The target was an HPt domain-containing protein from Clostridia: MEKDEKKMDIQKLSEETGCNLQAALGRLNGMEALYGRLLKKFIDDSTFQELKEAVKAEDLKAIETKAHTLKGTAANLGLDILSEKSHEIVCAVREGRPEETKALFAECEARYERILAALRRME

The starting binder was an antibody Fv: VH: QVQLVQSGAEVKKPGASVKVSCKGSGYISDWLALHWVRQAPGQRLEWIGEILPNFEFTKYNQKFKGRVTLTVDISASTAYMELSSLRSEDTAVYYCARYGEGMSYGTLGIWGQGTLVTVSS VL: DVVMTQSPLSLPVTPGEPASISCRSSQSLQNSVGNNYLNWYLQKPGQSPQLLIYGASNRASGVPDRFSGSGSGTDFTLKISRVEAEDVGVYYCMQYLQSPYTFGQGTKVEIK

Here is the predicted structure of the unmutated complex.
């Protein structure tokens, strides 16, 4: 049986995530079905967990690479808060402040978990 | 400015495979989507497929049914198109293309220079 | 597949005169909120295609204002208000509403 796709309530999801999802949908030319699929793939994406492992291991090259990937993915989806927090991690590594990465990651994780909770309620 | 630089021309025999690369001057993880388009001599442009690098999401023109594979190497900022079981009608210029800065999905504003693939016996 | 049909296929022009190219799709390219998923490209001799118009009517960055796009649904038009010598080449419309994305046959614009 084909599953009924819930119509995505962009305004409600924007409020719950604190992000401008309408602008991201606009960049996708209003293609709600595509946007929903990309958000679903983000829920299952391993990049965040790989970043978490890299931070725990203090692997600066992996931290920078995974944080930059998460920044790009979040920006593409309009998850600007998450993209900004990921960018801060990238900058900390590039600018020689690796001791800040654990605290910055904790902030990133808090935002990530809120965003995922909101996205999962719309599944 | 983002540039797309493709690998050089190739000559192949029928039944072989070809792998064309497309390298960007920035981070491929900043791209939303990359498309592949070909043009046989004297023919219209033909869409091959698309890949959204950060999502491992691909979509293919079913005309190529199982013969085309699109991949990315994020660390190398390079995308690849592999076409197998080549036929003479696959002789074409192959382009990679992406949307331009400030544009939206599906608008192919930045094109690679093209890669001529010639299939002859 | 959505079939894209252009007319004319060959368009000889005199510099300074207007030109008009028609593109018709086999099904509507308009979504439920009114966006039209139609682009126009120019391929100059020996070059890669370049985007002129996206979303049926939006000029791409750097494209002169003598180019304009119009239409909706199944019928679209590209107009050049005053053709210049550098406008020669093949013009393609493209739909990107449904996979596979498809192009028209092309309209070759050349100087008489």
């Amino acid at each position: 049986m084909e599953k009924d796709e819930k119509k995505m309530d962009i305004q409600k999801l924007s409020e719950e995530t604190g992000c401008n999802l309408q602008a991201a949908l606009g960049r996708l030319n209003g293609m709600e079905a595509l946007y929903g699929r990309l958000l679903k793939k983000f829920i299952d994406d391993s990049t965040f967990q790989e970043l978490k492992e890299a931070v725990k291991a203090e692997d600066l090259k992996a931290i920078e690479t995974k944080a930059h990937t998460l920044k790009g993915t979040a920006a593409n989806l309009g998850l600007d808060i998450l993209s900004e927090k990921s960018h801060e991690i990238v900058c900390a590594v590039r600018e020689g402040r690796p001791e800040e990465t654990k605290a910055l990651f904790a902030e990133c994780e808090a935002r990530y978990e809120r965003i995922l909770a909101a996205l999962r309620r719309m599944e | 400015q983002v540039q797309l630089v493709q690998s050089g021309a190739e000559v192949k025999k029928p039944g072989a495979s070809v792998k064309v690369s497309c390298k960007g001057s920035g981070y491929i993880s900043d791209w939303l989507a990359l498309h592949w388009v070909r043009q046989a001599p004297g023919q219209r442009l033909e869409w091959i497929g698309e890949i959204l690098p950060n999502f491992e999401f691909t979509k293919y023109n079913q005309k190529f049914k199982g013969r085309v594979t699109l991949t990315v190497d994020i660390s190398a900022s390079t995308a690849y198109m592999e076409l197998s079981s080549l036929r003479s009608e696959d002789t074409a210029v192959y382009y990679c293309a992406r949307y331009g800065e400030g544009m939206s999905y599906g608008t192919l504003g930045i094109w690679g220079q093209g890669t001529l693939v010639t299939v002859s016996s | 597949d959505v079939v894209m049909t252009q007319s004319p296929l060959s368009l000889p022009v005199t510099p300074g005169e207007p030109a008009s190219i028609s593109c018709r799709s086999s099904q509507s390219l308009q979504n439920s909120v009114g966006n039209n998923y139609l682009n126009w490209y120019l391929q100059k001799p020996g070059q890669s295609p370049q985007l002129l118009i996206y979303g049926a009517s939006n000029r791409a960055s750097g494209v002169p204002d003598r180019f304009s796009g119009s239409g909706s649904g199944t019928d679209f038009t590209l107009k050049i208000s005053r053709v210049e010598a550098e406008d020669v080449g093949v013009y393609y419309c493209m739909q990107y509403l449904q996979s596979p994305y498809t192009f028209g046959q092309g309209t070759k614009v050349e100087i008489k």

The site was mostly helical. The heavy chain's CDR-H1 lay near target His68, Thr69, Asn76 and Arg94, while CDR-H2 covered a largely nonpolar patch around Leu38. CDR-H3 and the light chain's CDR-L1 met the target around its Asn29 loop.

Antibody residues carry the prefix H: or L: and are numbered sequentially along each chain; target residues have no prefix. All structures and binding effects described here were computed, not measured. Each design was compared with the best so far, called the working design.

## Design 1: H:Ser29Leu

H:Ser29 in CDR-H1 rested against Thr69. The calculation strongly disfavored leucine there. No reliable pose emerged, possibly because the larger side chain did not fit.

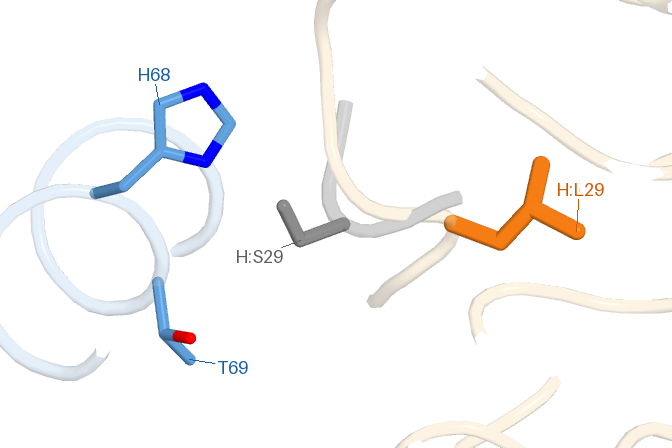
H:Ser29Leu beside His68 and Thr69, with the old side chain gray, the new one orange and target residues blue. Each close-up shows one of several predicted models, with close polar atoms joined by dashes; the discussion ignores those that don't recur across predictions.

## Design 2: H:Tyr105Phe

H:Tyr105 in CDR-H3 lay against Leu28, Met31 and Leu34, and its backbone hydrogen-bonded to Asn29 and the Arg27 backbone. Phenylalanine ranked far lower and gave no dependable pose. Only the hydroxyl had been removed, which suggests it mattered, although the contacts did not show why.

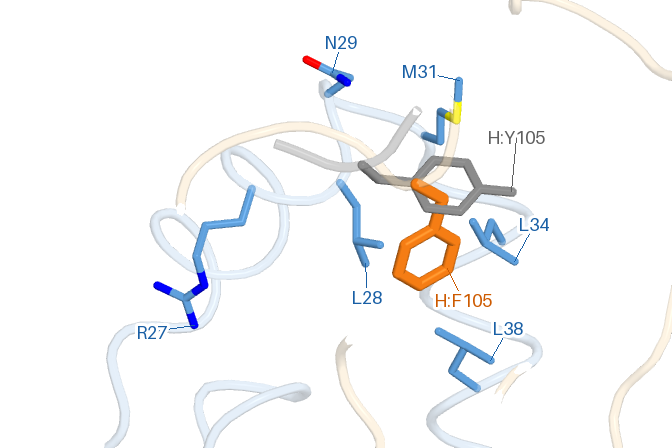
H:Tyr105Phe overlaid on the earlier pose, near Arg27, Leu28, Met31 and Leu34.

## Design 3: H:Tyr105Gly

Glycine removed the whole side chain that touched Leu28, Met31 and Leu34. The predicted effect was strongly negative, and the binder could not be placed with confidence. Lost packing and a floppier loop were plausible causes.

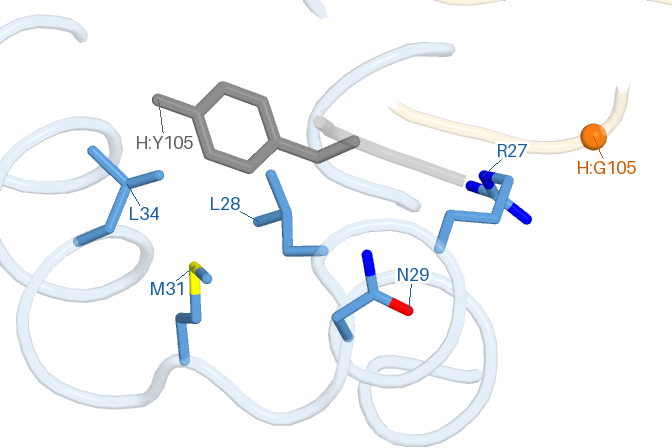
H:Tyr105Gly overlaid on the earlier pose, near Leu28, Met31 and Leu34.

## Design 4: L:Tyr96Met

L:Tyr96 in CDR-L3 only grazed Asn29 and Met31. Methionine was predicted to be very damaging, leaving the pose uncertain. Such faint contacts did not explain this; perhaps the ring supported neighboring antibody loops.

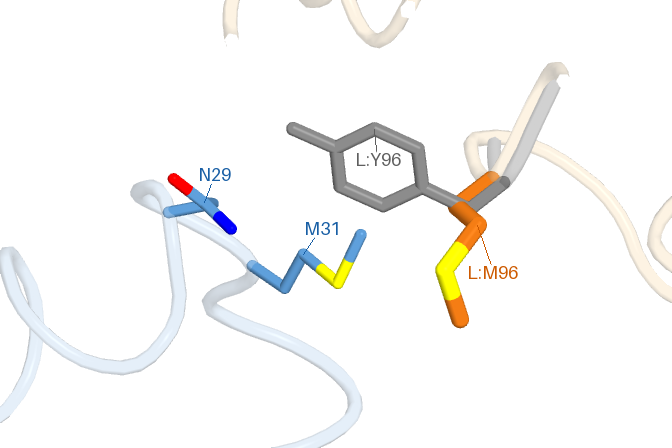
L:Tyr96Met overlaid on the earlier pose, beside Asn29 and Met31.

## Design 5: H:Tyr105His

Histidine put a smaller, more polar ring where tyrosine met Leu28, Met31 and Leu34. This design ranked far lower, with no trustworthy pose. Histidine probably matched those nonpolar side chains poorly.

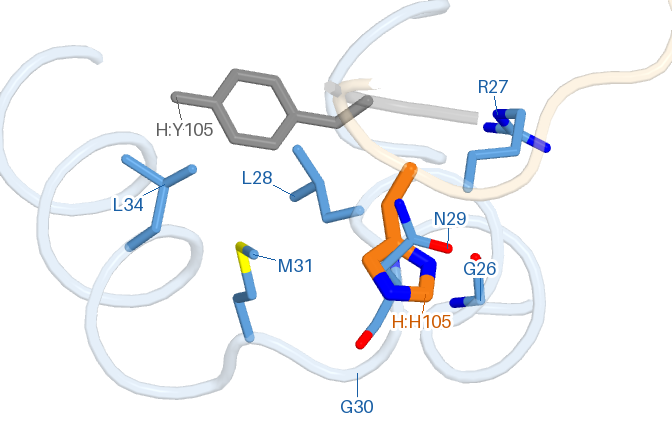
H:Tyr105His overlaid on the earlier pose, with Gly26 through Met31 and Leu34.

## Design 6: H:Ser104Tyr

H:Ser104 in CDR-H3 touched Arg27 and hydrogen-bonded to Asn29. Tyrosine was predicted to be tolerated, ranking about level, so serine stayed. The ring contacted Gly26, Arg27 and Asn29, and this broader packing may have offset the lost hydrogen bond.

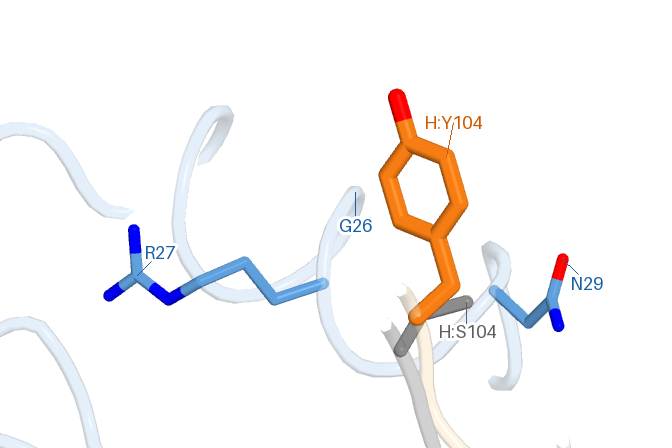
H:Ser104Tyr with Gly26, Arg27 and Asn29.

## Design 7: L:Tyr37Leu

L:Tyr37 in CDR-L1 touched Asn29 and Met31 and hydrogen-bonded to the Asn29 backbone. Leucine was predicted to boost binding greatly and entered the working design.

It touched only Asn29, but L:Asn31 now hydrogen-bonded to that residue's backbone. Elsewhere, H:Leu32 lost contact with Leu28. The smaller side chain may have let CDR-L1 settle more comfortably against the target loop, with another residue supplying the polar partner.

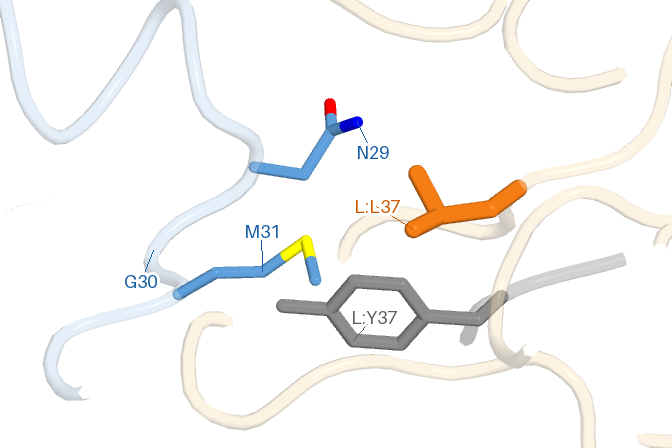
L:Tyr37Leu with Asn29, Gly30 and Met31.

## Design 8: H:Leu52Phe

H:Leu52 in CDR-H2 leaned on Leu38. Phenylalanine ranked higher and was carried forward alongside L:Leu37.

The ring reached Leu34 as well as Leu38, while H:Phe57 gave up its Leu34 contact and H:Asp30 gained a backbone hydrogen bond to Asn76. A broad nonpolar side chain probably covered these target leucines more fully.

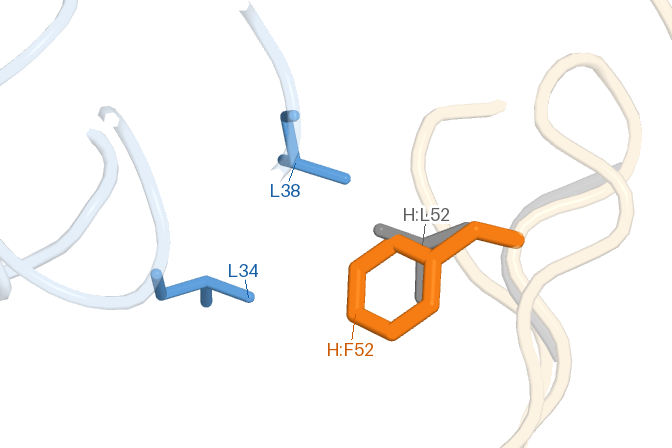
H:Leu52Phe with Leu34 and Leu38.

## Design 9: H:Asp30Leu

In the working design, H:Asp30 of CDR-H1 hydrogen-bonded to His68 and, through its backbone, to Asn76. Leucine had a strongly negative predicted effect. It lay against His68 and Gly72, and H:Leu32 regained Leu28, but this packing apparently could not replace the aspartate's hydrogen bonds.

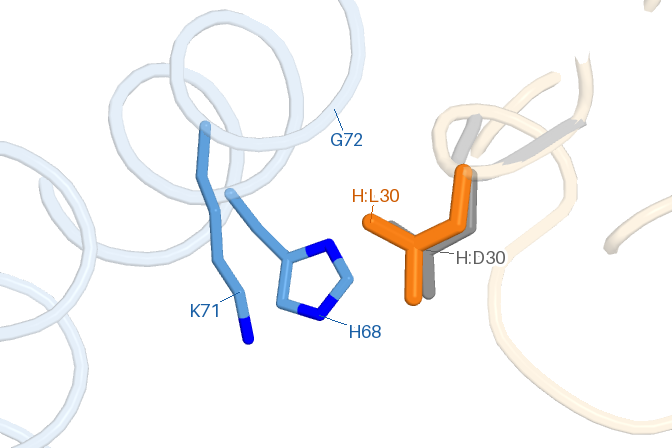
H:Asp30Leu with His68, Lys71 and Gly72.

## Design 10: H:Asp30Trp

Tryptophan replaced the same aspartate, the partner of His68 and Asn76. The mutation was predicted to diminish binding sharply. The new residue made no persistent target contact, and H:Phe57 lost Arg37. As with leucine, losing the polar links was the likely cost.

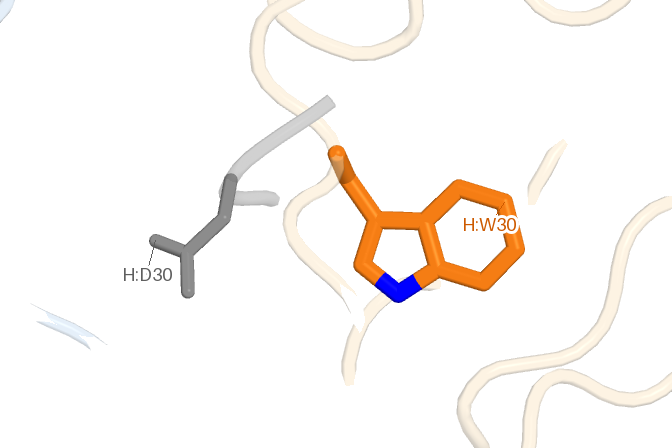
H:Asp30Trp with the old binder overlaid on the new pose and no target residue near enough to draw.

## Design 11: H:Ser29Trp

The small serine against Thr69 became a bulky tryptophan. The design ranked far lower. Tryptophan touched and hydrogen-bonded to His68, but H:Asp30 lost its bonds to His68 and Asn76, and H:Tyr27 its bond to Arg94. The new contact seemed to come at the expense of the surrounding loop.

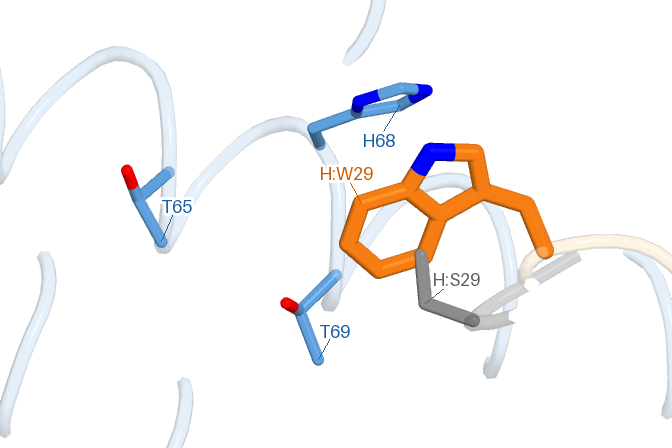
H:Ser29Trp with Thr65, His68 and Thr69.

## Design 12: H:Ser29Gly

Glycine removed the side chain that met Thr69. It was heavily disfavored by the calculation. Glycine only brushed Gly72, the hydrogen bonds from H:Tyr27 to Arg94 and H:Asp30 to His68 disappeared, and H:Phe55 left Leu38. Serine was probably small enough to fit while holding the loop more firmly than glycine.

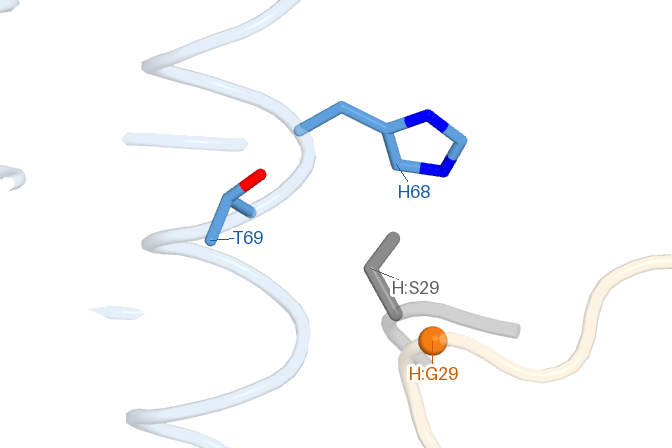
H:Ser29Gly with His68 and Thr69.

## Design 13: H:Tyr105Gln

A flexible, polar glutamine replaced the ring against Leu28, Met31 and Leu34. This was predicted to be severely damaging. Glutamine merely skimmed Arg27 and Asn29. Although L:Tyr96 gained packing against Asn29, H:Asp30 lost its Asn76 bond and H:Phe57 its Leu38 contact, suggesting that tyrosine helped position the wider interface.

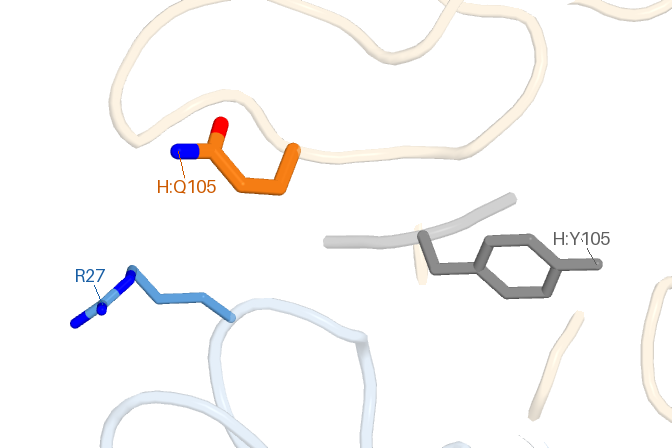
H:Tyr105Gln near Arg27, with the old binder overlaid on the new pose.

## Design 14: H:Trp31Phe

H:Trp31 in CDR-H1 made a backbone hydrogen bond to Asn76. Phenylalanine was predicted to be advantageous and joined the working design. It made only glancing contact with Asn76, so the contacts did not explain the gain. A smaller ring may have fitted the loop more easily.

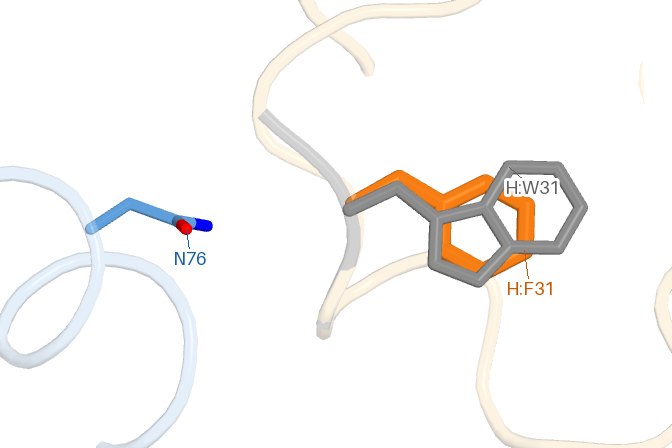
H:Trp31Phe beside Asn76.

## Design 15: H:Phe55Tyr

H:Phe55 in CDR-H2 sat among Leu38, Lys41, Phe42, Asp45 and Thr73. With a hydroxyl added, the design ranked far lower.

Tyrosine hydrogen-bonded to the Thr73 backbone and traded Phe42 and Asp45 for Leu77. H:Asn54 gained packing against Thr73, while H:Asp30 lost its Asn76 bond. Accommodating a polar group in this largely nonpolar spot probably cost more than the new bond returned.

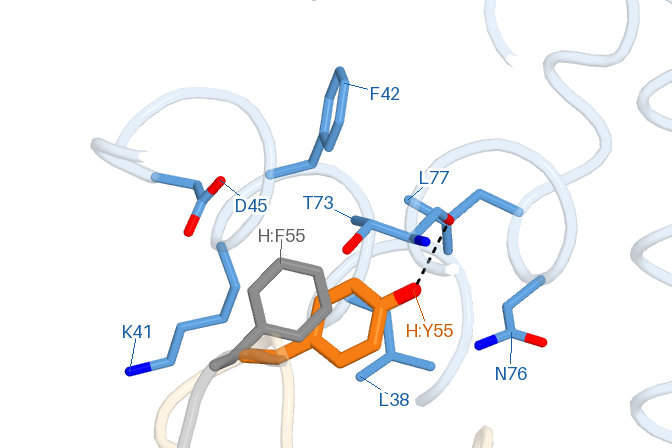
H:Phe55Tyr with Leu38, Lys41, Phe42, Asp45, Thr73 and Leu77.

## Design 16: H:Asn54Gln

H:Asn54 in CDR-H2 hydrogen-bonded to Thr73, and glutamine lengthened it by one carbon. The predicted effect was negative. Glutamine still touched Thr73 but bonded to Asp45 and Thr47 instead, while H:Tyr27 lost Arg94 and H:Phe57 lost Leu38. The longer reach may have shifted the binder.

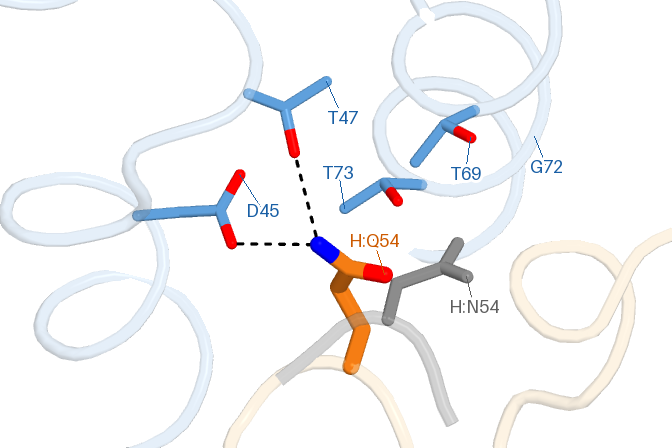
H:Asn54Gln with Asp45, Thr47 and Thr73.

## Design 17: H:Tyr105Gln

Glutamine again replaced the tyrosine against Leu28, Met31 and Leu34, now with H:Phe31 present. The calculation strongly disfavored it here too. Glutamine held no lasting target contact, H:Phe55 exchanged Phe42 for Leu77, and H:Phe57 lost Leu38. A new backbone hydrogen bond from H:Phe31 to Asn76 apparently could not compensate.

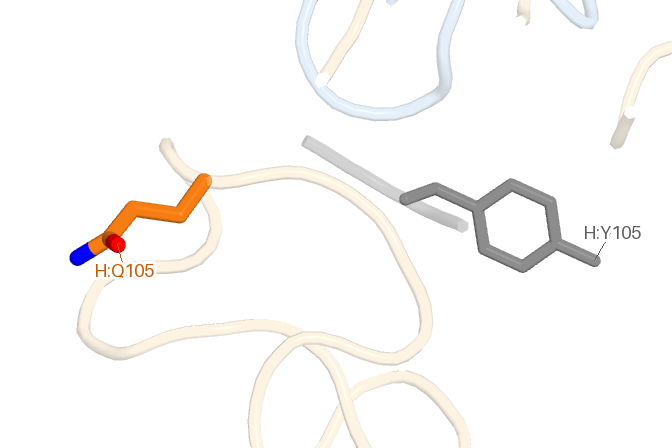
H:Tyr105Gln with the old binder overlaid on the new pose and no target residue within drawing range.

## The resulting antibody

Design 14 was the best overall, combining L:Tyr37Leu, H:Leu52Phe and H:Trp31Phe. It ranked far higher than the start and had a confidently predicted interface.

Its sequence was: VH: QVQLVQSGAEVKKPGASVKVSCKGSGYISDFLALHWVRQAPGQRLEWIGEIFPNFEFTKYNQKFKGRVTLTVDISASTAYMELSSLRSEDTAVYYCARYGEGMSYGTLGIWGQGTLVTVSS VL: DVVMTQSPLSLPVTPGEPASISCRSSQSLQNSVGNNLLNWYLQKPGQSPQLLIYGASNRASGVPDRFSGSGSGTDFTLKISRVEAEDVGVYYCMQYLQSPYTFGQGTKVEIK

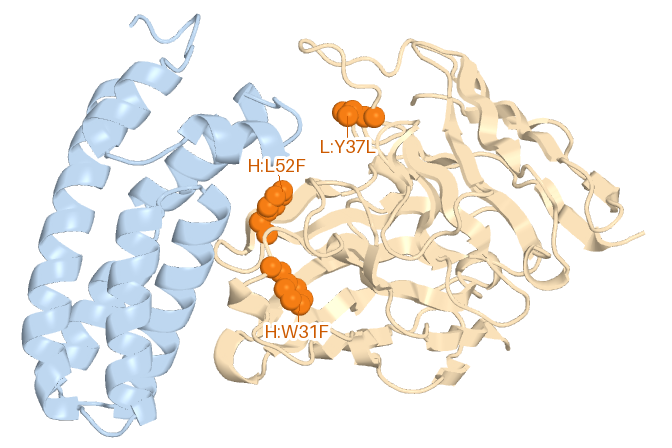
The final complex, with the target pale blue, the binder pale orange and the mutated side chains as orange spheres.

## What the predictions favored

On the target's nonpolar surface, the predictions favored particular aromatic residues: H:Tyr105 against Leu28, Met31 and Leu34, H:Phe52 across Leu34 and Leu38, and H:Phe55 between Leu38 and Thr73. Around His68, Thr69 and Thr73 they favored short polar side chains, namely H:Asp30, H:Ser29 and H:Asn54. H:Tyr27 and H:Phe57 also carried contacts but were never varied.

Less bulk was preferred at L:Leu37 and H:Phe31, while H:Ser104 tolerated a change to tyrosine. The predictions argued against replacing H:Tyr105 or L:Tyr96, resizing H:Ser29, making H:Asp30 hydrophobic, lengthening H:Asn54 or adding a hydroxyl to H:Phe55. Several of those mutations made new hydrogen bonds yet ranked lower, so any new contact should be weighed against what the rest of the interface gives up.